# Changes to a minibinder against histidinol-phosphatase

The target was histidinol-phosphatase from Coriobacteriales.

Target sequence: MRWGSIHWLGDPGNIMAGAAGAAGTADVPRADPPNSDAGWIDYDADLHVWKNLGVYEVWRRYVDAWCAACESPLDFDVMAHPDLPMRFANEGLAPDFDLAPLWDQMAACAHDTHRRVEVSTAGMRKSVNDYYPTHGLLERFAHAGVPIAFGSDAHRACDICWGIRDAYAFAHSCGYRSFDIPRDAGAWETVSL

Starting binder sequence: MIFISSDEKKAAQAAIKYLEEKYGKGAEIPIRVMVWIDENGDFVYQLFDKETGESDNDEVYVD

Folding the sequences together gives this model.
């Protein structure tokens, strides 16, 4: 079972490397100069990306990279923490534009490329204080018939414990009635919520 | 590794202990932890290597 994730915004070549690194390269050290438009969109030390590009352009580039990862030939099953640019929404970087067109693009892309999406509680441990994805995006995934899987998205052992029953209730409130769990030999099983 | 318990805290604590013993307390873990409730109502914590996407399927019941 493999995961794809988009944390990095950079040069077009780095988009494909970011998709390849979607298996968890978020912690790779950077060598880029401080005035670069490249950086990690969920990392406090890289807030310059948000200042240089602005909220809308971060979202637009994120969604483009996210969809490119879905469409890629890379062998992975689950797109991790969709809606990641919500990370700093309660720190002055909330979307000041209508997200619906970008959310619709993500849902169509995940459906058309047969990707699963993660429902992650990682954001409940952050200032955003919400799931990844947030309600609006998860509703669109549900409406599009995109399968989900649950994960902790913890970077440290102490953060792996969290309320899975609450996550079930959240997914149910967004229209989900089932989710996928990994099985042997790369297989998946769909089970009821 | 798969940690299973009727008590979520017990399953999580067993997984935490295993990870801290293997990688060190406070260390960045190279593991994706997936969590669900199985058909018996038990909490399941399954550990996957982030790079390979593989899990050894050894089950540890914690009750």
């Amino acid at each position: 079972m493999r995961w794809g994730s988009i944390h990095w915004l950079g040069d077009p070549g780095n988009i494909m490397a970011g998709a390849a690194g979607a298996a968890g390269t978020a912690d790779v050290p950077r060598a880029d100069p401080p005035n670069s438009d490249a950086g990690w969109i969920d990392y406090d030390a890289d807030l310059h990306v948000w200042k240089n590009l602005g909220v809308y352009e971060v979202w637009r580039r994120y969604v483009d990279a996210w969809c490119a990862a879905c469409e890629s030939p890379l062998d992975f099953d689950v797109m991790a923490h969709p809606d990641l640019p919500m990370r700093f929404a309660n720190e002055g970087l909330a979307p000041d534009f209508d997200l619906a067109p970008l959310w619709d693009q993500m849902a169509a892309c995940a459906h058309d490329t047969h990707r699963r999406v993660e429902v992650s509680t990682a954001g409940m441990r952050k200032s955003v204080n919400d799931y990844y994805p947030t309600h609006g995006l998860l509703e669109r995934f549900a409406h599009a018939g995109v399968p989900i899987a649950f994960g902790s998205d913890a970077h440290r052992a102490c953060d792996i414990c969290w309320g899975i029953r609450d996550a079930y209730a959240f997914a149910h409130s967004c229209g989900y009635r089932s989710f996928d769990i990994p099985r042997d030999a790369g297989a998946w099983e769909t089970v009821s919520l | 590794m798969i940690f299973i318990s009727s008590d979520e805290k017990k399953a999580a604590q067993a997984a935490i202990k295993y990870l801290e013993e293997k990688y060190g307390k406070g260390a960045e873990i190279p593991i994706r932890v997936m969590v669900w409730i199985d058909e018996n109502g038990d909490f399941v914590y399954q550990l996957f290597d982030k790079e390979t996407g593989e899990s050894d399927n050894d089950e540890v019941y914690v009750d």

All structures and binding effects described here were computed, not measured, and remain predictions.

## 1. Position 63

Changing the binder's D to N at position 63 gave a mutant that scored below the template (the best design so far, here the starting one), which was retained. D63, the last residue, had no stable contact with the target, and the mutant could not be placed reliably. The contacts did not explain why removing this charge mattered.

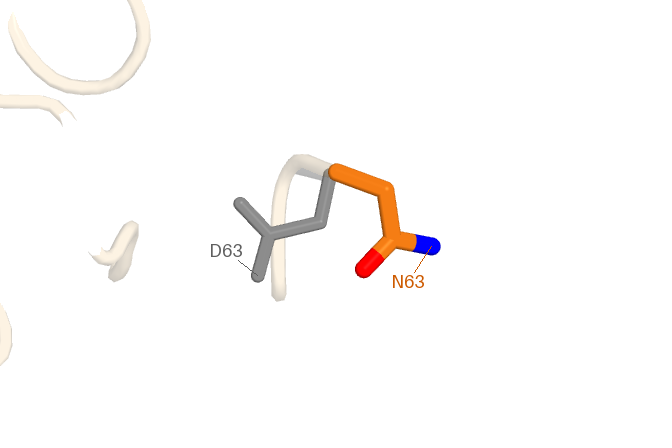
D to N at position 63, with no target residue near enough to draw; close-ups show old side chains in gray, new ones in orange and target residues in blue. Here and below, any dashes link polar atoms that lie close in one sampled model; some don't hold up in repeat predictions, and the text doesn't count them.

## 2. Positions 19 and 48

With L to M at position 19 and F to L at position 48, predicted affinity increased greatly, and this mutant became the template. Both sites actually lost contact: M19, in the helix, only grazed target A157 and I160, where leucine had packed, and L48 kept target M1 but lost P182.

Further along the helix, binder A12 left target C161, while binder E8 and K9 settled against target W162, and E8 hydrogen-bonded to the backbone of target G163. A reseated helix may explain the gain, but this mutant could not separate the two changes.

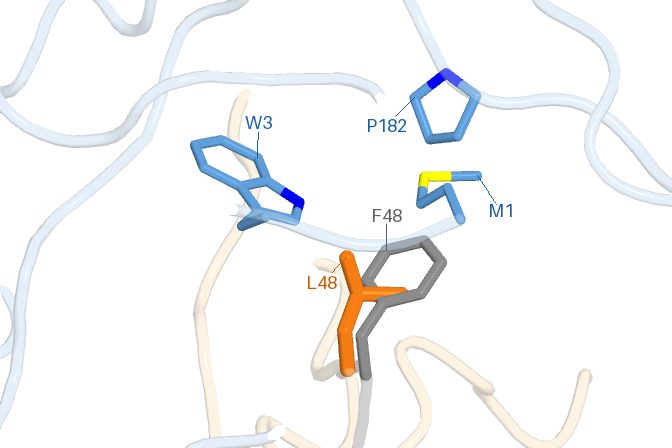
F to L at position 48, beside target M1, W3 and P182.

## 3. Positions 20, 29, 45 and 50

The next mutant combined E to D at position 20, I to Y at position 29, Y to I at position 45 and K to Y at position 50. It ranked far lower than the template and was dropped.

Binder I29 had packed on target R156 and A157 and formed a backbone hydrogen bond with H155; the bulkier Y29 only lay against H155. I45, lacking a hydroxyl, lost the hydrogen bond to the backbone of target C161. Y50 traded a bond to target A154 for contacts with A23, T25 and A26, and D20 lost a faint contact. The binder shifted, and its E8 left target W162 and G163. The lost backbone anchors plausibly contributed, though no single change could be blamed.

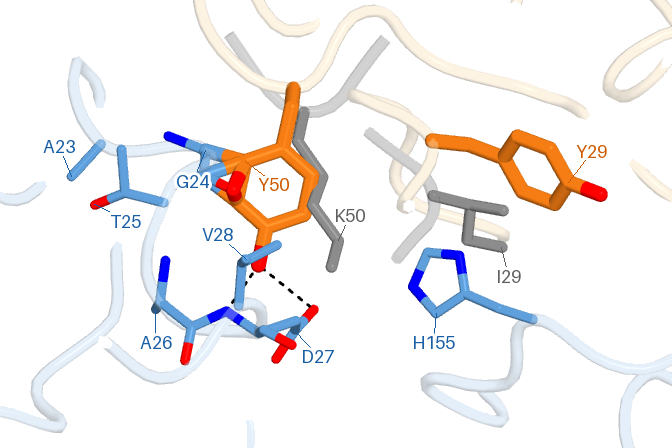
K to Y at position 50 and I to Y at position 29, with target A23 to V28 and H155.

## 4. Positions 16 and 37

I to A at position 16, together with I to L at position 37, was predicted to bind much worse, so the template stood. Binder A16 still reached target A157 but no longer I160. In the second strand, L37 retained its contacts with target R165 and Y168 but lost I164. Each change uncovered a target isoleucine, suggesting a loss of hydrophobic burial that a new contact between binder E20 and target A157 did not offset.

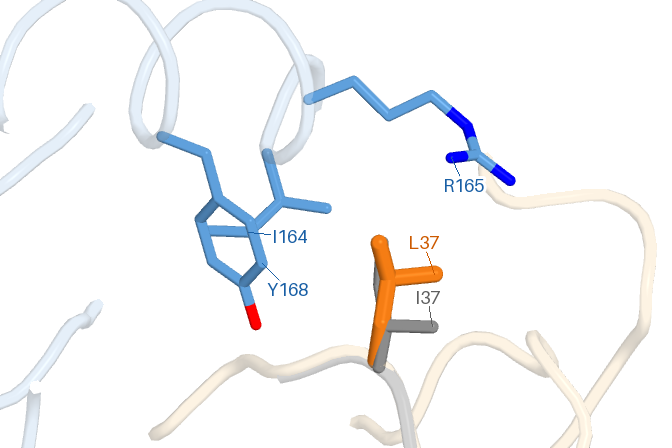
I to L at position 37, beside target I164, R165 and Y168.

## 5. Positions 37 and 43

Changing I to W at position 37 and F to Q at position 43 was predicted to destabilize the complex severely, and neither was kept. Binder I37 and F43 had both rested on target I164 and R165. The mutant had no dependable binding position. Tryptophan may have crowded this patch, or polar glutamine may have covered it poorly.

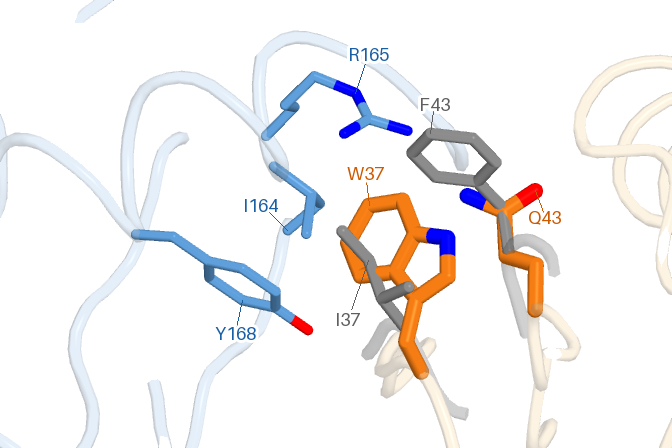
I to W at position 37 and F to Q at position 43, near target I164, R165 and Y168.

## 6. Positions 33 and 41

A mutant carrying V to I at position 33 and G to V at position 41 scored far below the template and was discarded. Binder I33 still packed on target I160, but the backbone hydrogen bond from this position to target S152 disappeared as the binder moved. V41 lost glycine's slight contact with target R165. The added methyl at 33 may have displaced the strand, or valine may have strained a backbone suited to glycine at 41.

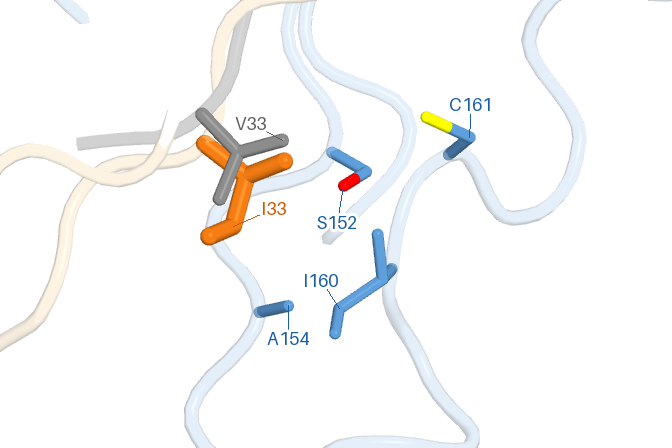
V to I at position 33, with target S152, A154, I160 and C161.

## 7. Position 19

Reverting M to L at position 19 sharply decreased predicted affinity, so methionine stayed. Although binder M19 only brushed target A157 and I160, the leucine mutant could not be placed with confidence. The gain in mutant 2 therefore appeared to depend on methionine, at least alongside L48. Its flexible, unbranched chain may have helped the helix settle, but the direct contacts did not account for so large an effect.

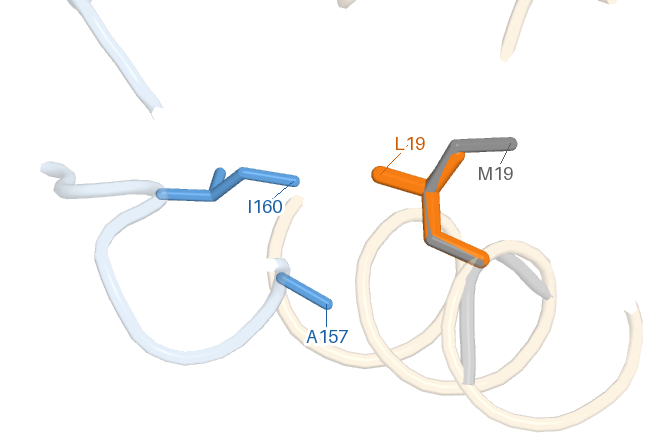
M to L at position 19, overlaid on the template's pose, near target A157 and I160.

## 8. Position 35

V to T at position 35 ranked higher than the template and replaced it. Both residues made a backbone hydrogen bond with target F150, but valine had packed on target I164, whereas threonine lay against F150 and G151. Threonine keeps valine's branched shape with a hydroxyl in place of a methyl, which may better suit the polar backbone of this target strand.

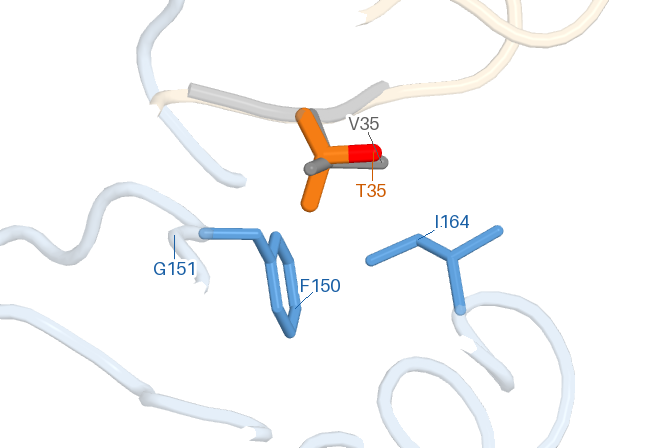
V to T at position 35, with target F150, G151 and I164.

## 9. Positions 32 and 34

Predicted affinity decreased steeply with R to E at position 32 and M to F at position 34, and the template was retained. Binder R32 had formed a salt bridge with target D153 and a hydrogen bond with S5, while binder M34 had fitted among target W3, P182 and W188. No reliable arrangement emerged for the mutant. Glutamate could have been repelled by D153, and rigid phenylalanine could have fitted poorly where methionine could bend.

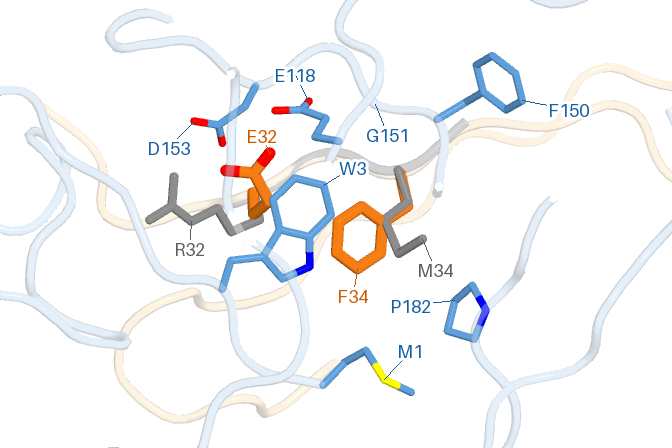
R to E at position 32 and M to F at position 34, overlaid on the template's pose, with target W3, D153 and P182.

## 10. Position 32

The mutant with R to L at position 32 scored about level with the template and was not adopted. Leucine gave up the salt bridge and hydrogen bond, packing instead on target W8 and D153. The binder shifted, its M34 moving from target W3 to W8 and its L48 leaving target M1. New hydrophobic contact perhaps compensated. The salt bridge thus seemed dispensable, and its loss alone was unlikely to explain mutant 9.

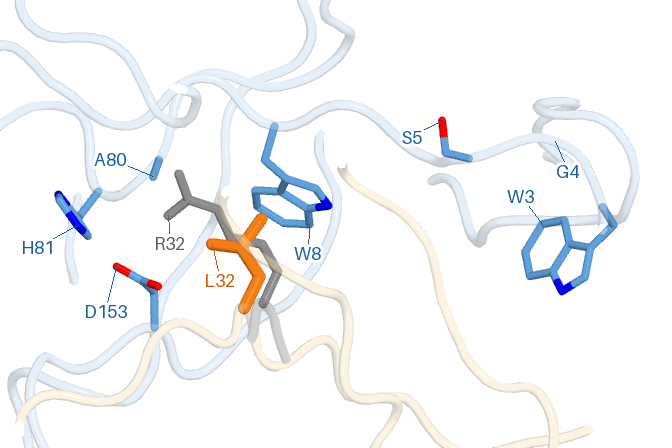
R to L at position 32, with target W3, S5, W8 and D153.

## 11. Positions 27, 28, 32 and 45

This mutant carried A to M at position 27, E to S at position 28, R to Q at position 32 and Y to P at position 45. It was predicted to bind far worse and was set aside.

Its placement was uncertain. In the template, binder A27 had skimmed target H155 to A157, E28 had hydrogen-bonded to target Y43 and H155, R32 had paired with target D153, and Y45 had contacted target I160 and C161. Proline lacks a backbone NH and may have disrupted the binder's third strand, although any of the changes could have contributed.

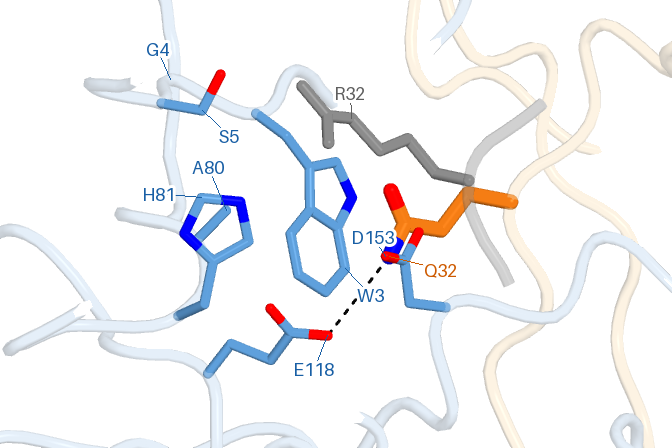
R to Q at position 32, with target W3, S5 and D153.

## 12. Positions 21, 27, 48 and 63

E to K at position 21, A to Y at position 27, L to F at position 48 and D to N at position 63 were together predicted to stabilize the complex. All were carried into the new template.

Binder Y27 packed on target Y43, H155 and R156, where alanine had made only light contact. The restored F48 reached target W3 and P182 as well as M1. Binder E28 gained a backbone hydrogen bond with target H155, and binder N57 a hydrogen bond with target D184. Positions 21 and 63 had no steady target contact before or after. The aromatic rings may have helped by covering more surface, but no change was isolated, and N63 alone had ranked lower in mutant 1.

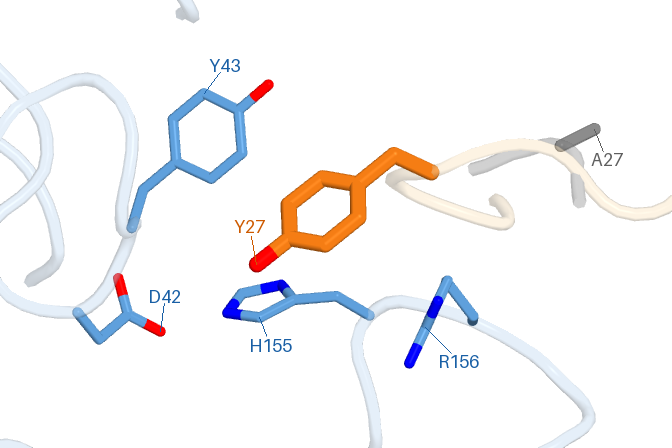
A to Y at position 27, with the old binder overlaid on the new pose, near target Y43, H155 and R156.

## 13. Positions 8, 16, 20 and 26

Combining E to D at position 8, I to V at position 16, E to M at position 20 and G to E at position 26 ranked much lower, leaving the template in place.

Binder E8 had lain against target W162 and bonded to the backbone of G163 and I164; the shorter D8 formed a salt bridge with target R165 instead. V16 moved from target A157 and I160 to C158 and C161, M20 packed on target A157 and C158, and E26 remained peripheral. Binder Y45 also lost target I160 and C161. The new contacts apparently did not make up for the helix's displaced anchors.

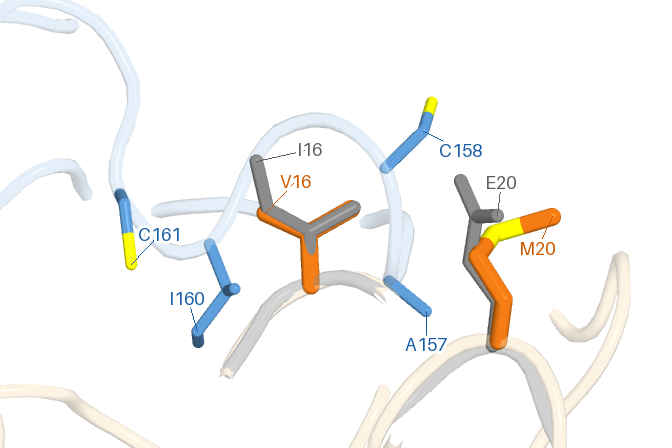
I to V at position 16 and E to M at position 20, with the old binder overlaid on the new pose, near target A157, C158, I160 and C161.

## 14. Position 33

V to A at position 33 caused a large decrease in predicted affinity, and valine was kept. Alanine preserved the backbone hydrogen bond with target S152 but lost the packing on S152 and I160. Binder E28 also stopped packing on target H155, and binder R32 lost its bond to target S5. The smaller side chain probably left a gap. Together with mutant 6, this suggested a site sized for valine.

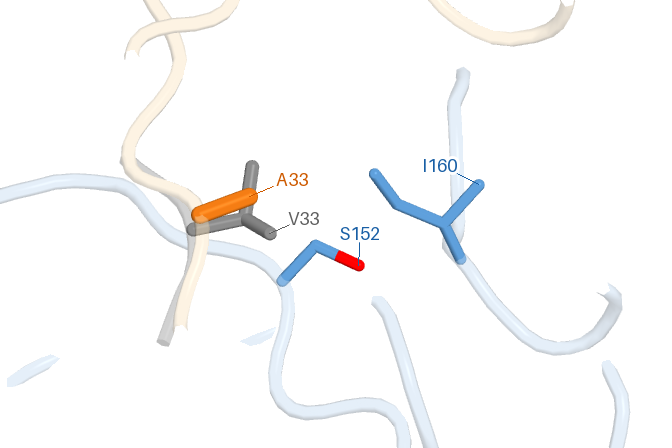
V to A at position 33, beside target S152 and I160.

## 15. Positions 9, 28, 29 and 48

With K to W at position 9, E to V at position 28, I to L at position 29 and F to Y at position 48, the mutant scored well below the template, by a large margin, and was dropped.

No convincing complex was obtained. Binder K9 had rested on target W162, E28 and I29 had held target H155 through hydrogen bonds, and F48 had covered target M1, W3 and P182. Valine cannot form glutamate's side-chain hydrogen bond, and tyrosine adds a hydroxyl to a largely nonpolar site, but the cause remained unresolved.

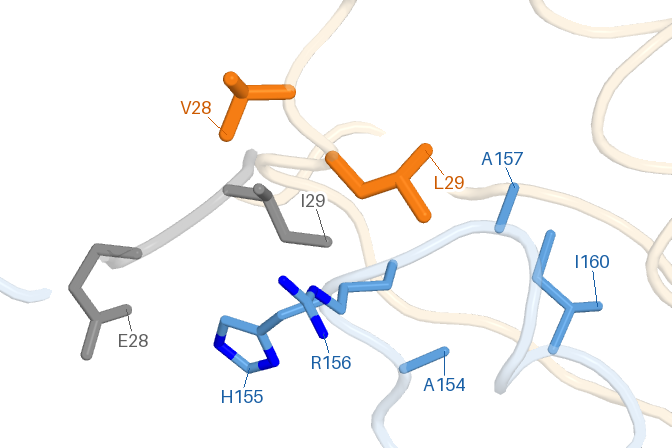
I to L at position 29 and E to V at position 28, with target H155, R156, A157 and I160.

## 16. Position 27

Y to K at position 27 left predicted affinity essentially unchanged, and the template kept tyrosine. Lysine lost the packing on target Y43 and only skimmed H155, R156 and A157, while binder E28 lost its backbone bond with target H155. These contacts seemed to add little, so the tyrosine ring was unlikely to be the sole source of the gain in mutant 12.

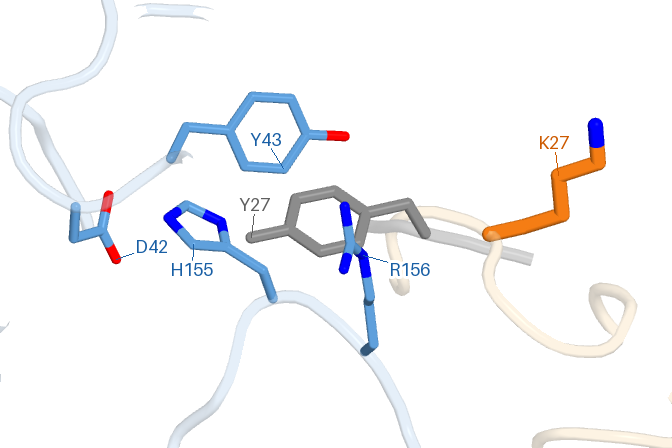
Y to K at position 27, with target Y43, H155 and R156.

## Final design and predicted preferences

The best design was mutant 12, which ranked far higher than the start and had a confidently modelled interface. It differed from the start by M19, K21, Y27, T35 and N63.

Final binder sequence: MIFISSDEKKAAQAAIKYMEKKYGKGYEIPIRVMTWIDENGDFVYQLFDKETGESDNDEVYVN

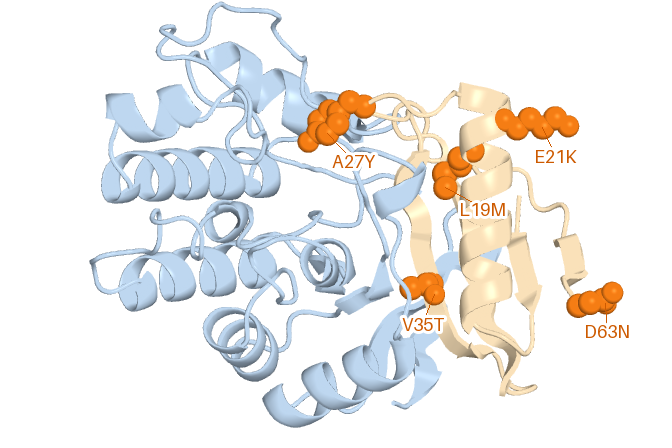
The final complex, with the target in pale blue, the binder in pale orange and the side chains that differ from the start as orange spheres.

The predictions favored a binder whose loop and second strand, at positions 28, 29, 33 and 35, formed backbone hydrogen bonds with target H155, S152 and F150. Small branched side chains suited that strand: valine at 33 and threonine at 35. The best design covered target A157 and I160 with I16 and M19, aided by I29 and Y45, and covered target I164 with I37 and F43. Binder M34 and F48 lay against target W3 and P182, while the long side chain of E8 tied the helix to target W162 and G163.

Position 27 tolerated tyrosine or lysine, and position 32 arginine or leucine. The clearest changes to avoid were alanine at 33 and leucine at 19, at least with L48. Evidence from combined changes also argued against shortening 8 or 16, replacing 29, 37 or 45, and placing an acid opposite target D153.